# Side-chain changes in a minibinder designed against glutaredoxin

Target, glutaredoxin: MMTMNDKEKIENIIKSDEVVVFMKGTPDFPQCGFSANVIGILNYFNIKFTSFNVLEDNLVREGIKNYSNWPTIPQIYIKKEFVGGCDILRELAENGEIEDLFQKHNITYQVKKN

Starting design, a 79-residue helical minibinder: SKEKIEEILKEIEELVKKYDLEPEDAVYLMLMKAGDVAIEVAKEFIKKMSDEEKEKLKKYLAALPGEPMKELLEWLKKQ

Folding the sequences together gives this model.
Amino acid sequence: MMTMNDKEKIENIIKSDEVVVFMKGTPDFPQCGFSANVIGILNYFNIKFTSFNVLEDNLVREGIKNYSNWPTIPQIYIKKEFVGGCDILRELAENGEIEDLFQKHNITYQVKKN
Amino acid sequence: SKEKIEEILKEIEELVKKYDLEPEDAVYLMLMKAGDVAIEVAKEFIKKMSDEEKEKLKKYLAALPGEPMKELLEWLKKQ
């Protein structure tokens, strides 16, 4: 069960940017393959985001799973809305639907040139 | 060498304890950080895994890009 203080901290992290990623490690040094994959997708689209390294705060690491009712890390939030984890973001990218996600939330993105 | 592999395994095991990492995260770190012995280190670690953990690892590796992931997955499928 998540405490009031833990919920408040999580909500403050979520609202710190338009796109927020809870991940294992940092964007420069991801500590799991799924976190690395999410970061790679976001970087491909030149998404501005803030990350939170759950390995440094076990209460947030477990609390975010209860907050979203989603059992795994990474977790992506866009304008405070939980949009999914690695599998969902990868599926959207593969299906050509990820730009629609960014457009729906009015998130600035770019597609890298070859 | 066997000694280099054992040193790397010890270092990764310490990280697993410190951060309470999942077994598949440890394998990821071995593949990204162990250089030319990465596959050997990962194989030694996987030998200690349960059948359930190995099945979870297969799904994990299949979902990730990169030649080390593909190589290890193909080996694991033959075990």
């Amino acid at each position: 069960m998540m405490t009031m203080n833990d919920k408040e901290k999580i909500e403050n992290i979520i609202k710190s940017d338009e796109v927020v990623v809870f991940m294992k490690g940092t964007p420069d040094f991801p500590q799991c393959g799924f976190s690395a994959n999410v970061i790679g997708i976001l970087n491909y689209f030149n998404i501005k985001f803030t990350s939170f390294n759950v390995l440094e705060d076990n209460l947030v690491r477990e609390g975010i799973k209860n907050y979203s009712n989603w059992p795994t890390i990474p977790q992506i939030y866009i304008k405070k809305e939980f949009v999914g984890g690695c599998d969902i973001l990868r599926e959207l990218a593969e299906n050509g639907e990820i730009e629609d996600l960014f457009q729906k939330h009015n998130i600035t993105y770019q597609v890298k040139k070859n | 060498s066997k000694e280099k592999i054992e040193e790397i395994l010890k270092e990764i095991e310490e990280l697993v304890k410190k951060y309470d990492l999942e077994p598949e995260d440890a394998v990821y770190l071995m593949l990204m950080k162990a250089g030319d012995v990465a596959i050997e280190v990962a194989k030694e670690f996987i030998k200690k895994m349960s059948d359930e953990e190995k099945e979870k690892l297969k799904k994990y590796l299949a979902a990730l890009p990169g030649e080390p992931m593909k190589e290890l997955l193909e080996w694991l499928k033959k075990q």

The site on glutaredoxin comprised loop residues Lys24, Pro30, Gln31 and Cys32, the adjoining helical residues Gly33, Phe34, Ala36 and Asn37, and Leu55, Glu56, Arg61 and Arg90 on other helices. All structures and outcomes here were predicted, and none was measured. Each mutant was compared with the baseline, the best design up to that point, and only improvements were carried forward.

## Helix 3 and the binder's loops

The change I46V shortened a helix 3 residue that had no lasting contact with the target. In the prediction, the mutant looked like neither a better nor a worse binder than the baseline. Val46 also stayed clear of the target, although binder Ala63 gained contact with target Phe34 and binder Tyr28 lost contact with target Gln31.

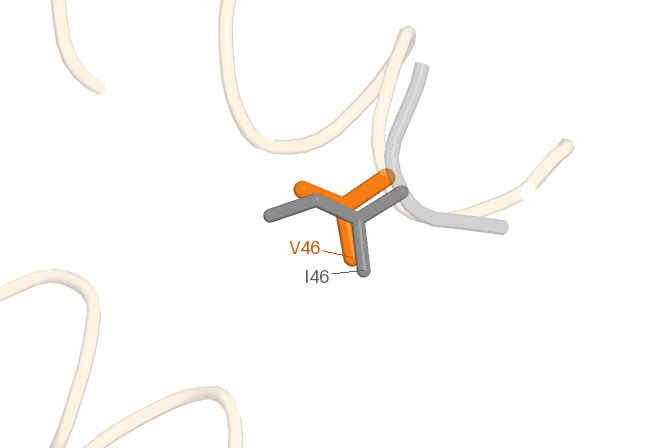
I46V is shown with the old side chain in gray and the new in orange; target residues, blue in other close-ups, are too distant to appear. Here and below, any dashes link polar atoms that lie close in one sampled model; the text follows the consensus of the predictions, so the two can differ.

D20E lengthened a loop residue whose backbone hydrogen-bonded to target Arg61. Computed binding was on par with that of the baseline. Glu20 kept the bond, as would suit a main-chain interaction, and binder Ala63 again met target Phe34.

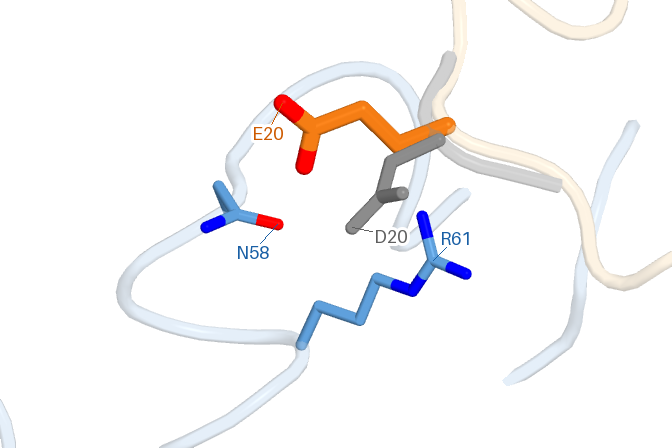
D20E is shown with target Asn58 and Arg61.

L64Y replaced a loop leucine that lay against target Gly33 and Phe34. The mutant was predicted to lose much of its affinity. It could not be placed reliably on the target, perhaps because the bulky phenol ring did not fit the space that leucine had filled.

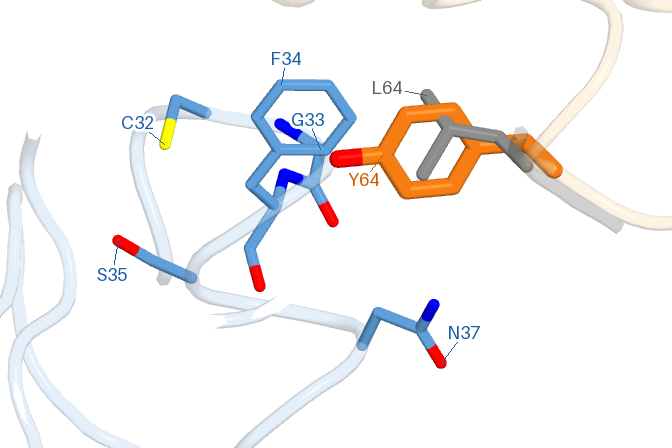
L64Y is overlaid on the baseline pose, with target Cys32, Gly33, Phe34, Ser35 and Asn37.

## Contacts with the target's Gln31 loop and Leu55

Y28W enlarged a helix 2 ring that rested on target Gln31, Cys32, Gly33 and Ala36. This mutant looked like a better binder in the prediction and became the baseline. Trp28 kept those contacts and reached target Pro30, while binder Ala63 touched target Phe34 and formed a backbone hydrogen bond to target Arg90. The broader indole probably covered more of the target loop, where proline offers a good partner for an aromatic face.

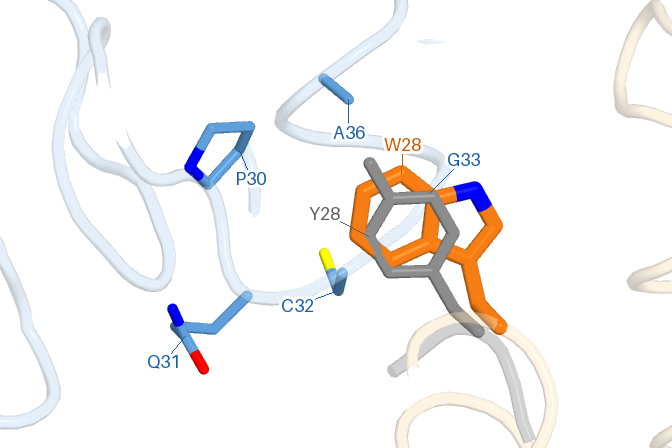
Y28W is shown with target Pro30, Gln31, Cys32, Gly33 and Ala36.

Y19W enlarged a helix 1 residue that leaned on target Leu55 and made a backbone hydrogen bond to target Arg61. Modelled binding matched that of the baseline. Trp19 preserved both interactions and also touched target Glu56, an addition that apparently contributed little.

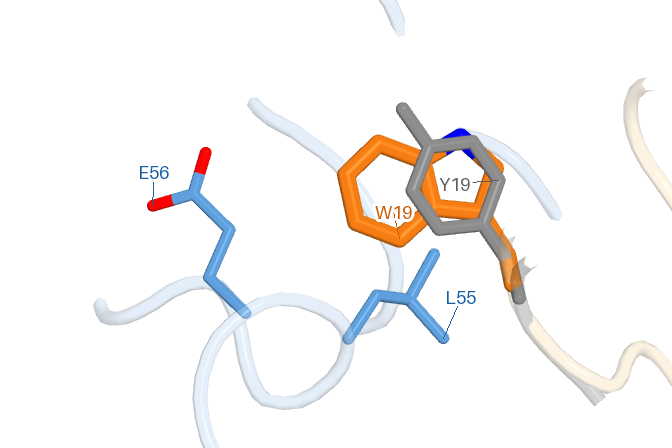
Y19W is shown with target Leu55 and Glu56.

L29G removed a helix 2 side chain that touched target Gln31. The mutant was expected to keep the baseline's affinity. Gly29 had no persistent target contact, suggesting that leucine had offered little net benefit there.

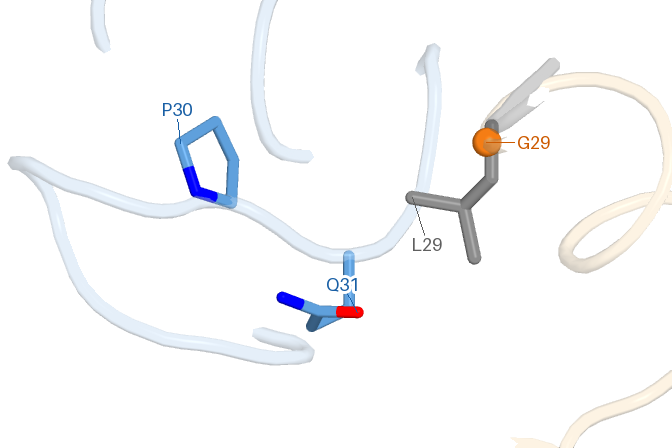
L29G is shown with target Pro30 and Gln31.

## Around target Gly33, Phe34 and the charged rim

L64S put a small polar side chain in place of the leucine against target Gly33 and Phe34. As modelled, it looked like a far worse binder than the baseline. No dependable bound arrangement emerged; serine probably lacked the nonpolar surface needed to cover this patch.

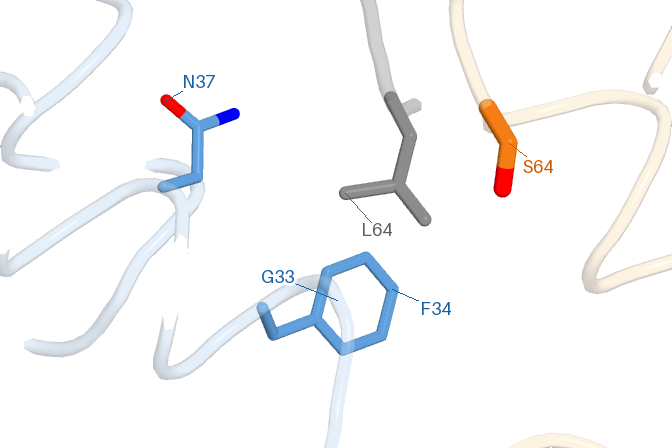
L64S is shown with target Gly33, Phe34 and Asn37.

E22K reversed the charge of a loop residue that only grazed target Lys24 and Arg61. Predicted binding was weaker than that of the baseline. Lys22 brushed Lys24 alone, and repulsion from the two basic target residues was a plausible cause, since charges interact without tight packing.

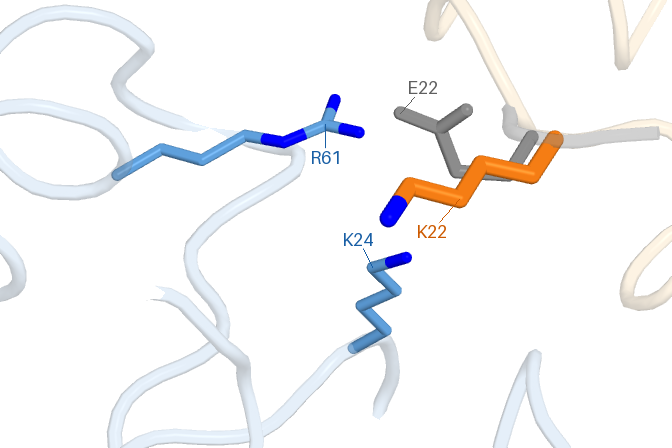
E22K is shown with target Lys24 and Arg61.

Y60W replaced a helix 4 tyrosine that hydrogen-bonded to the backbone of target Gly33 and lay against target Phe34. The mutant was predicted to suffer a large loss of affinity. Its position on the target was uncertain. Tryptophan lacks the hydroxyl and has a wider ring, so a lost bond, crowding or both may have been responsible.

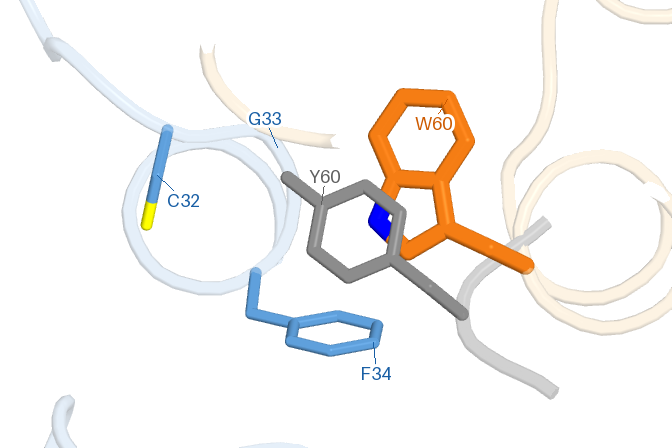
Y60W is shown with target Cys32, Gly33 and Phe34.

A63E added a charge to a helix 4 position that touched target Phe34 and bonded through its backbone to target Arg90. In the model, the mutant appeared to bind neither better nor worse than the baseline. Glu63 retained both interactions but formed no salt bridge with the arginine.

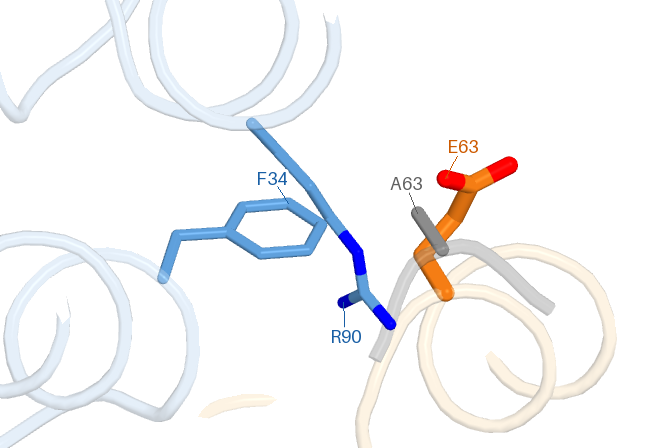
A63E is shown with target Phe34 and Arg90.

W28S removed the indole that spanned target Pro30 through Gly33 and Ala36. Computed binding was far weaker than that of the baseline. The complex could not be modelled with confidence. Together with the advantage of tryptophan over tyrosine, this suggested that position 28 depended on a broad ring surface.

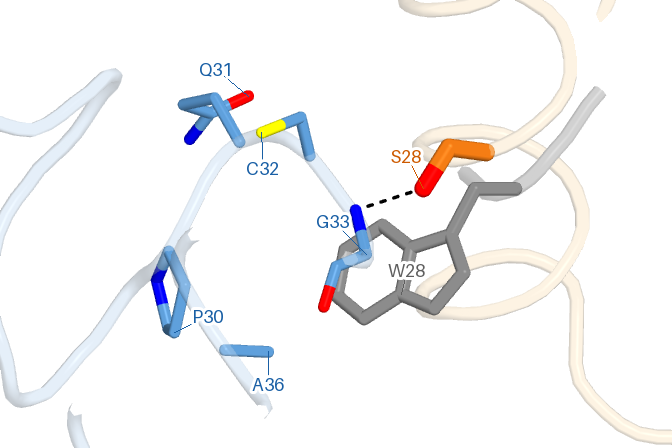
W28S is shown with target Pro30, Gln31, Cys32, Gly33 and Ala36.

L64V shortened the nonpolar side chain facing target Gly33 and Phe34. The mutant was expected to lose affinity. Val64 still reached both residues, but binder Ala63 lost its contact with Phe34. As valine cost less than serine or tyrosine, the position seemed to favor an aliphatic side chain of leucine's size and shape.

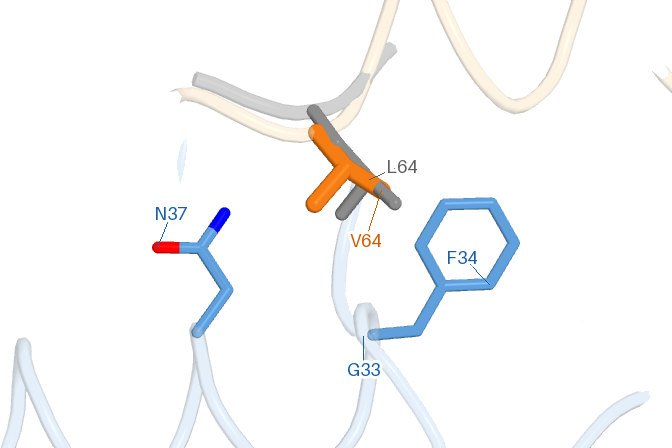
L64V is shown with target Gly33, Phe34 and Asn37.

## Helices 1 to 3, at and away from the interface

Y19M substituted a flexible chain for the ring beside target Leu55, at a position whose backbone bonded to target Arg61. The prediction made it look like a worse binder than the baseline. Met19 still touched Leu55 but lost the hydrogen bond, so a ring may have helped to position the backbone.

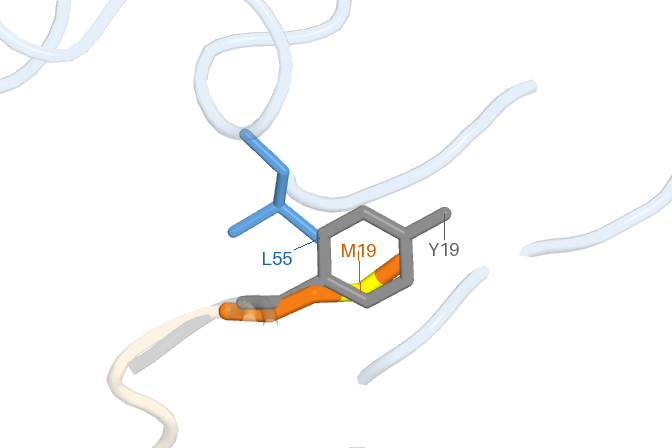
Y19M is shown with target Leu55.

V16E introduced an acid at a helix 1 position without sustained target contact. Predicted binding was comparable to that of the baseline. Glu16 did not engage the target either, which probably explained the tolerance.

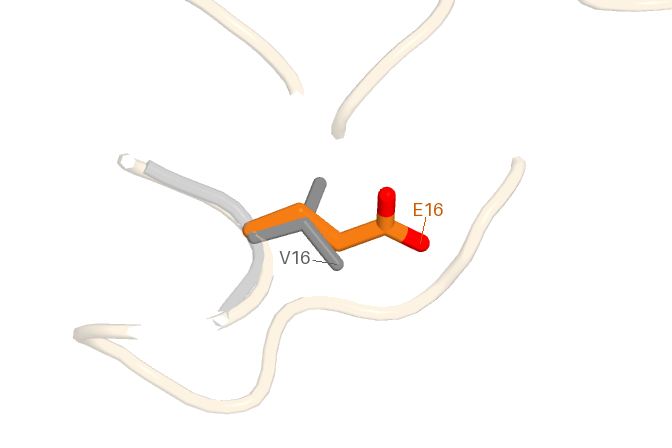
V16E is shown, with no target residue near enough to draw.

Y19F removed the hydroxyl from the tyrosine that contacted target Leu55 and, through its backbone, target Arg61. The mutant was predicted to retain the baseline's affinity. Phe19 maintained both interactions, implying that the ring mattered more than the hydroxyl.

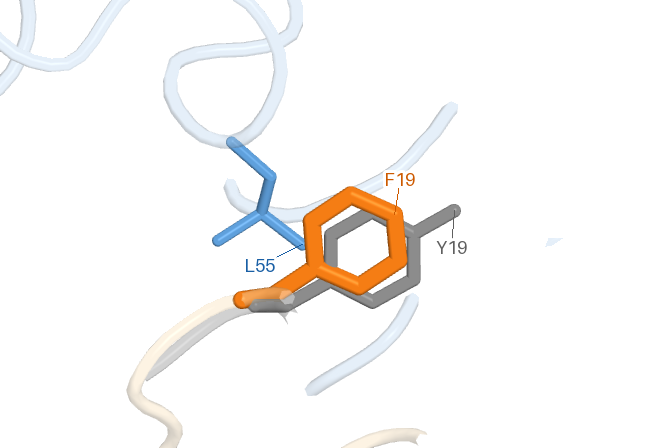
Y19F is shown with target Leu55.

L29V placed a shorter, beta-branched side chain where leucine met target Gln31. As modelled, this looked like a better binder, and it became the baseline, now carrying Y28W+L29V. Val29 touched the same glutamine, so the contacts did not explain the gain. Valine may have fitted more snugly, offering a benefit that neither leucine nor glycine provided.

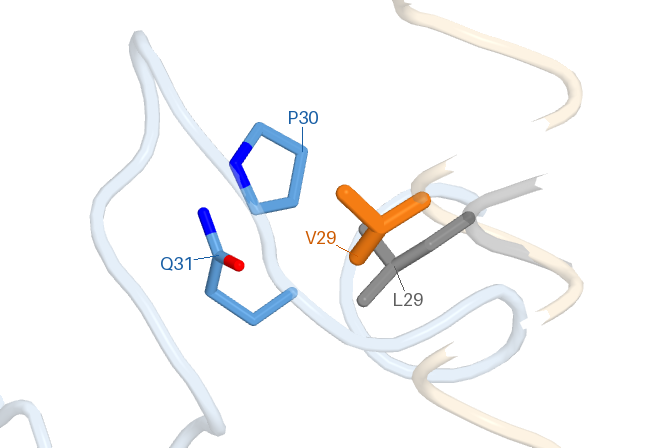
L29V is shown with target Pro30 and Gln31.

Y19P replaced the helix 1 tyrosine, which in this baseline hydrogen-bonded to target Glu56 besides its contacts with target Leu55 and Arg61. Computed binding was weaker than the baseline's. Pro19 kept only the Leu55 contact, while binder Leu15 and Lys33 newly met target Phe29. As with methionine, loss of the ring and the Arg61 bond was a likely cause, and proline may also have distorted the helix.

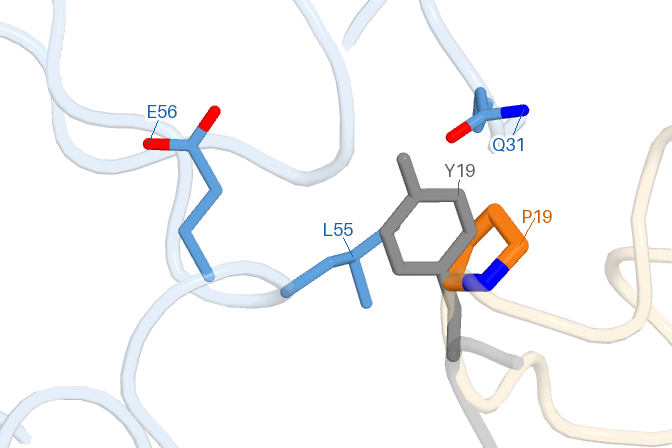
Y19P is shown with target Gln31, Leu55 and Glu56.

V16I slightly enlarged the helix 1 valine, which had no stable contact with the target. Affinity was expected to stay at the baseline level. Ile16 likewise remained outside the interface, consistent with the tolerance of glutamate there.

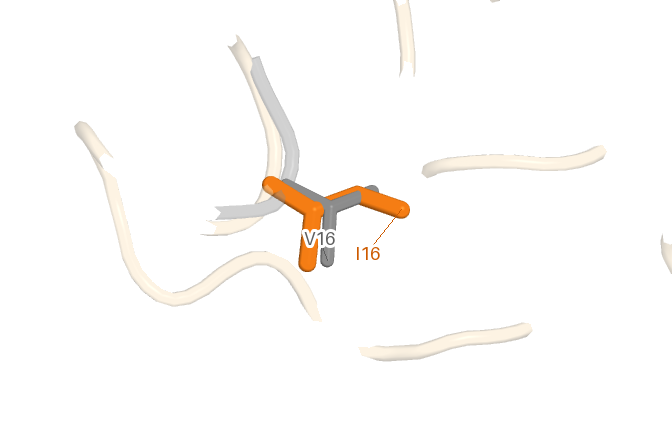
V16I is shown, with no target residue within drawing distance.

V41A trimmed a helix 3 residue that made no lasting target contact. The mutant looked like a better binder in the prediction and became the baseline. Ala41 did not engage the target, but binder Glu22 gained a salt bridge with target Arg61. The smaller side chain may have let the helices settle differently, although this indirect explanation remained uncertain.

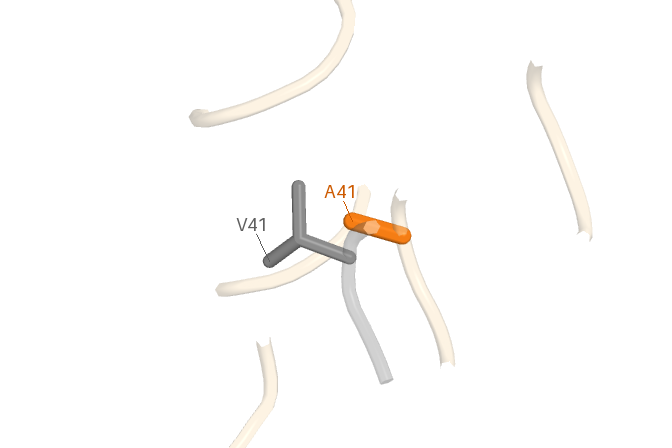
V41A is shown, with no target residue close enough to appear.

## The interface as a whole

The best design overall carried Y28W+L29V+V41A. It was predicted to bind far better than the starting design, and its interface was modelled with confidence.

Its sequence: SKEKIEEILKEIEELVKKYDLEPEDAVWVMLMKAGDVAIEAAKEFIKKMSDEEKEKLKKYLAALPGEPMKELLEWLKKQ

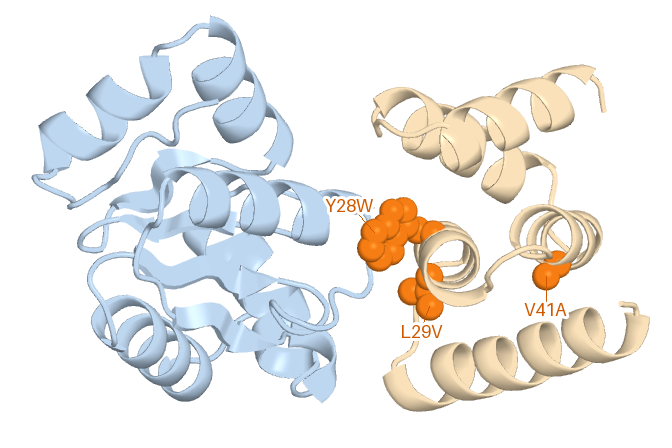
The whole final complex is shown with the target in pale blue, the binder in pale orange and the side chains that differ from the start as orange spheres.

The predictions favored close coverage of the target from Pro30 to Phe34, carried chiefly by three binder positions: a broad tryptophan ring at 28, a tyrosine at 60 bonded to the target Gly33 backbone, and a leucine at 64 against target Gly33 and Phe34. Beside target Gln31, a compact valine was preferred at binder position 29. Against target Leu55, all three aromatic residues examined at position 19 served about equally and preserved the backbone bond to target Arg61.

At the rim, acidic binder residues complemented the target's basic ones, with Glu22 pairing with target Arg61 and Asp25, which was never varied, with target Lys24. Away from the interface, alanine was favored over valine at binder position 41, whereas the changes tried at 16, 20, 46 and 63 made little difference. The predictions argued most strongly against serine at 28, tryptophan at 60, and serine or tyrosine at 64, and they also disfavored valine at 64, lysine at 22 and loss of the ring at 19.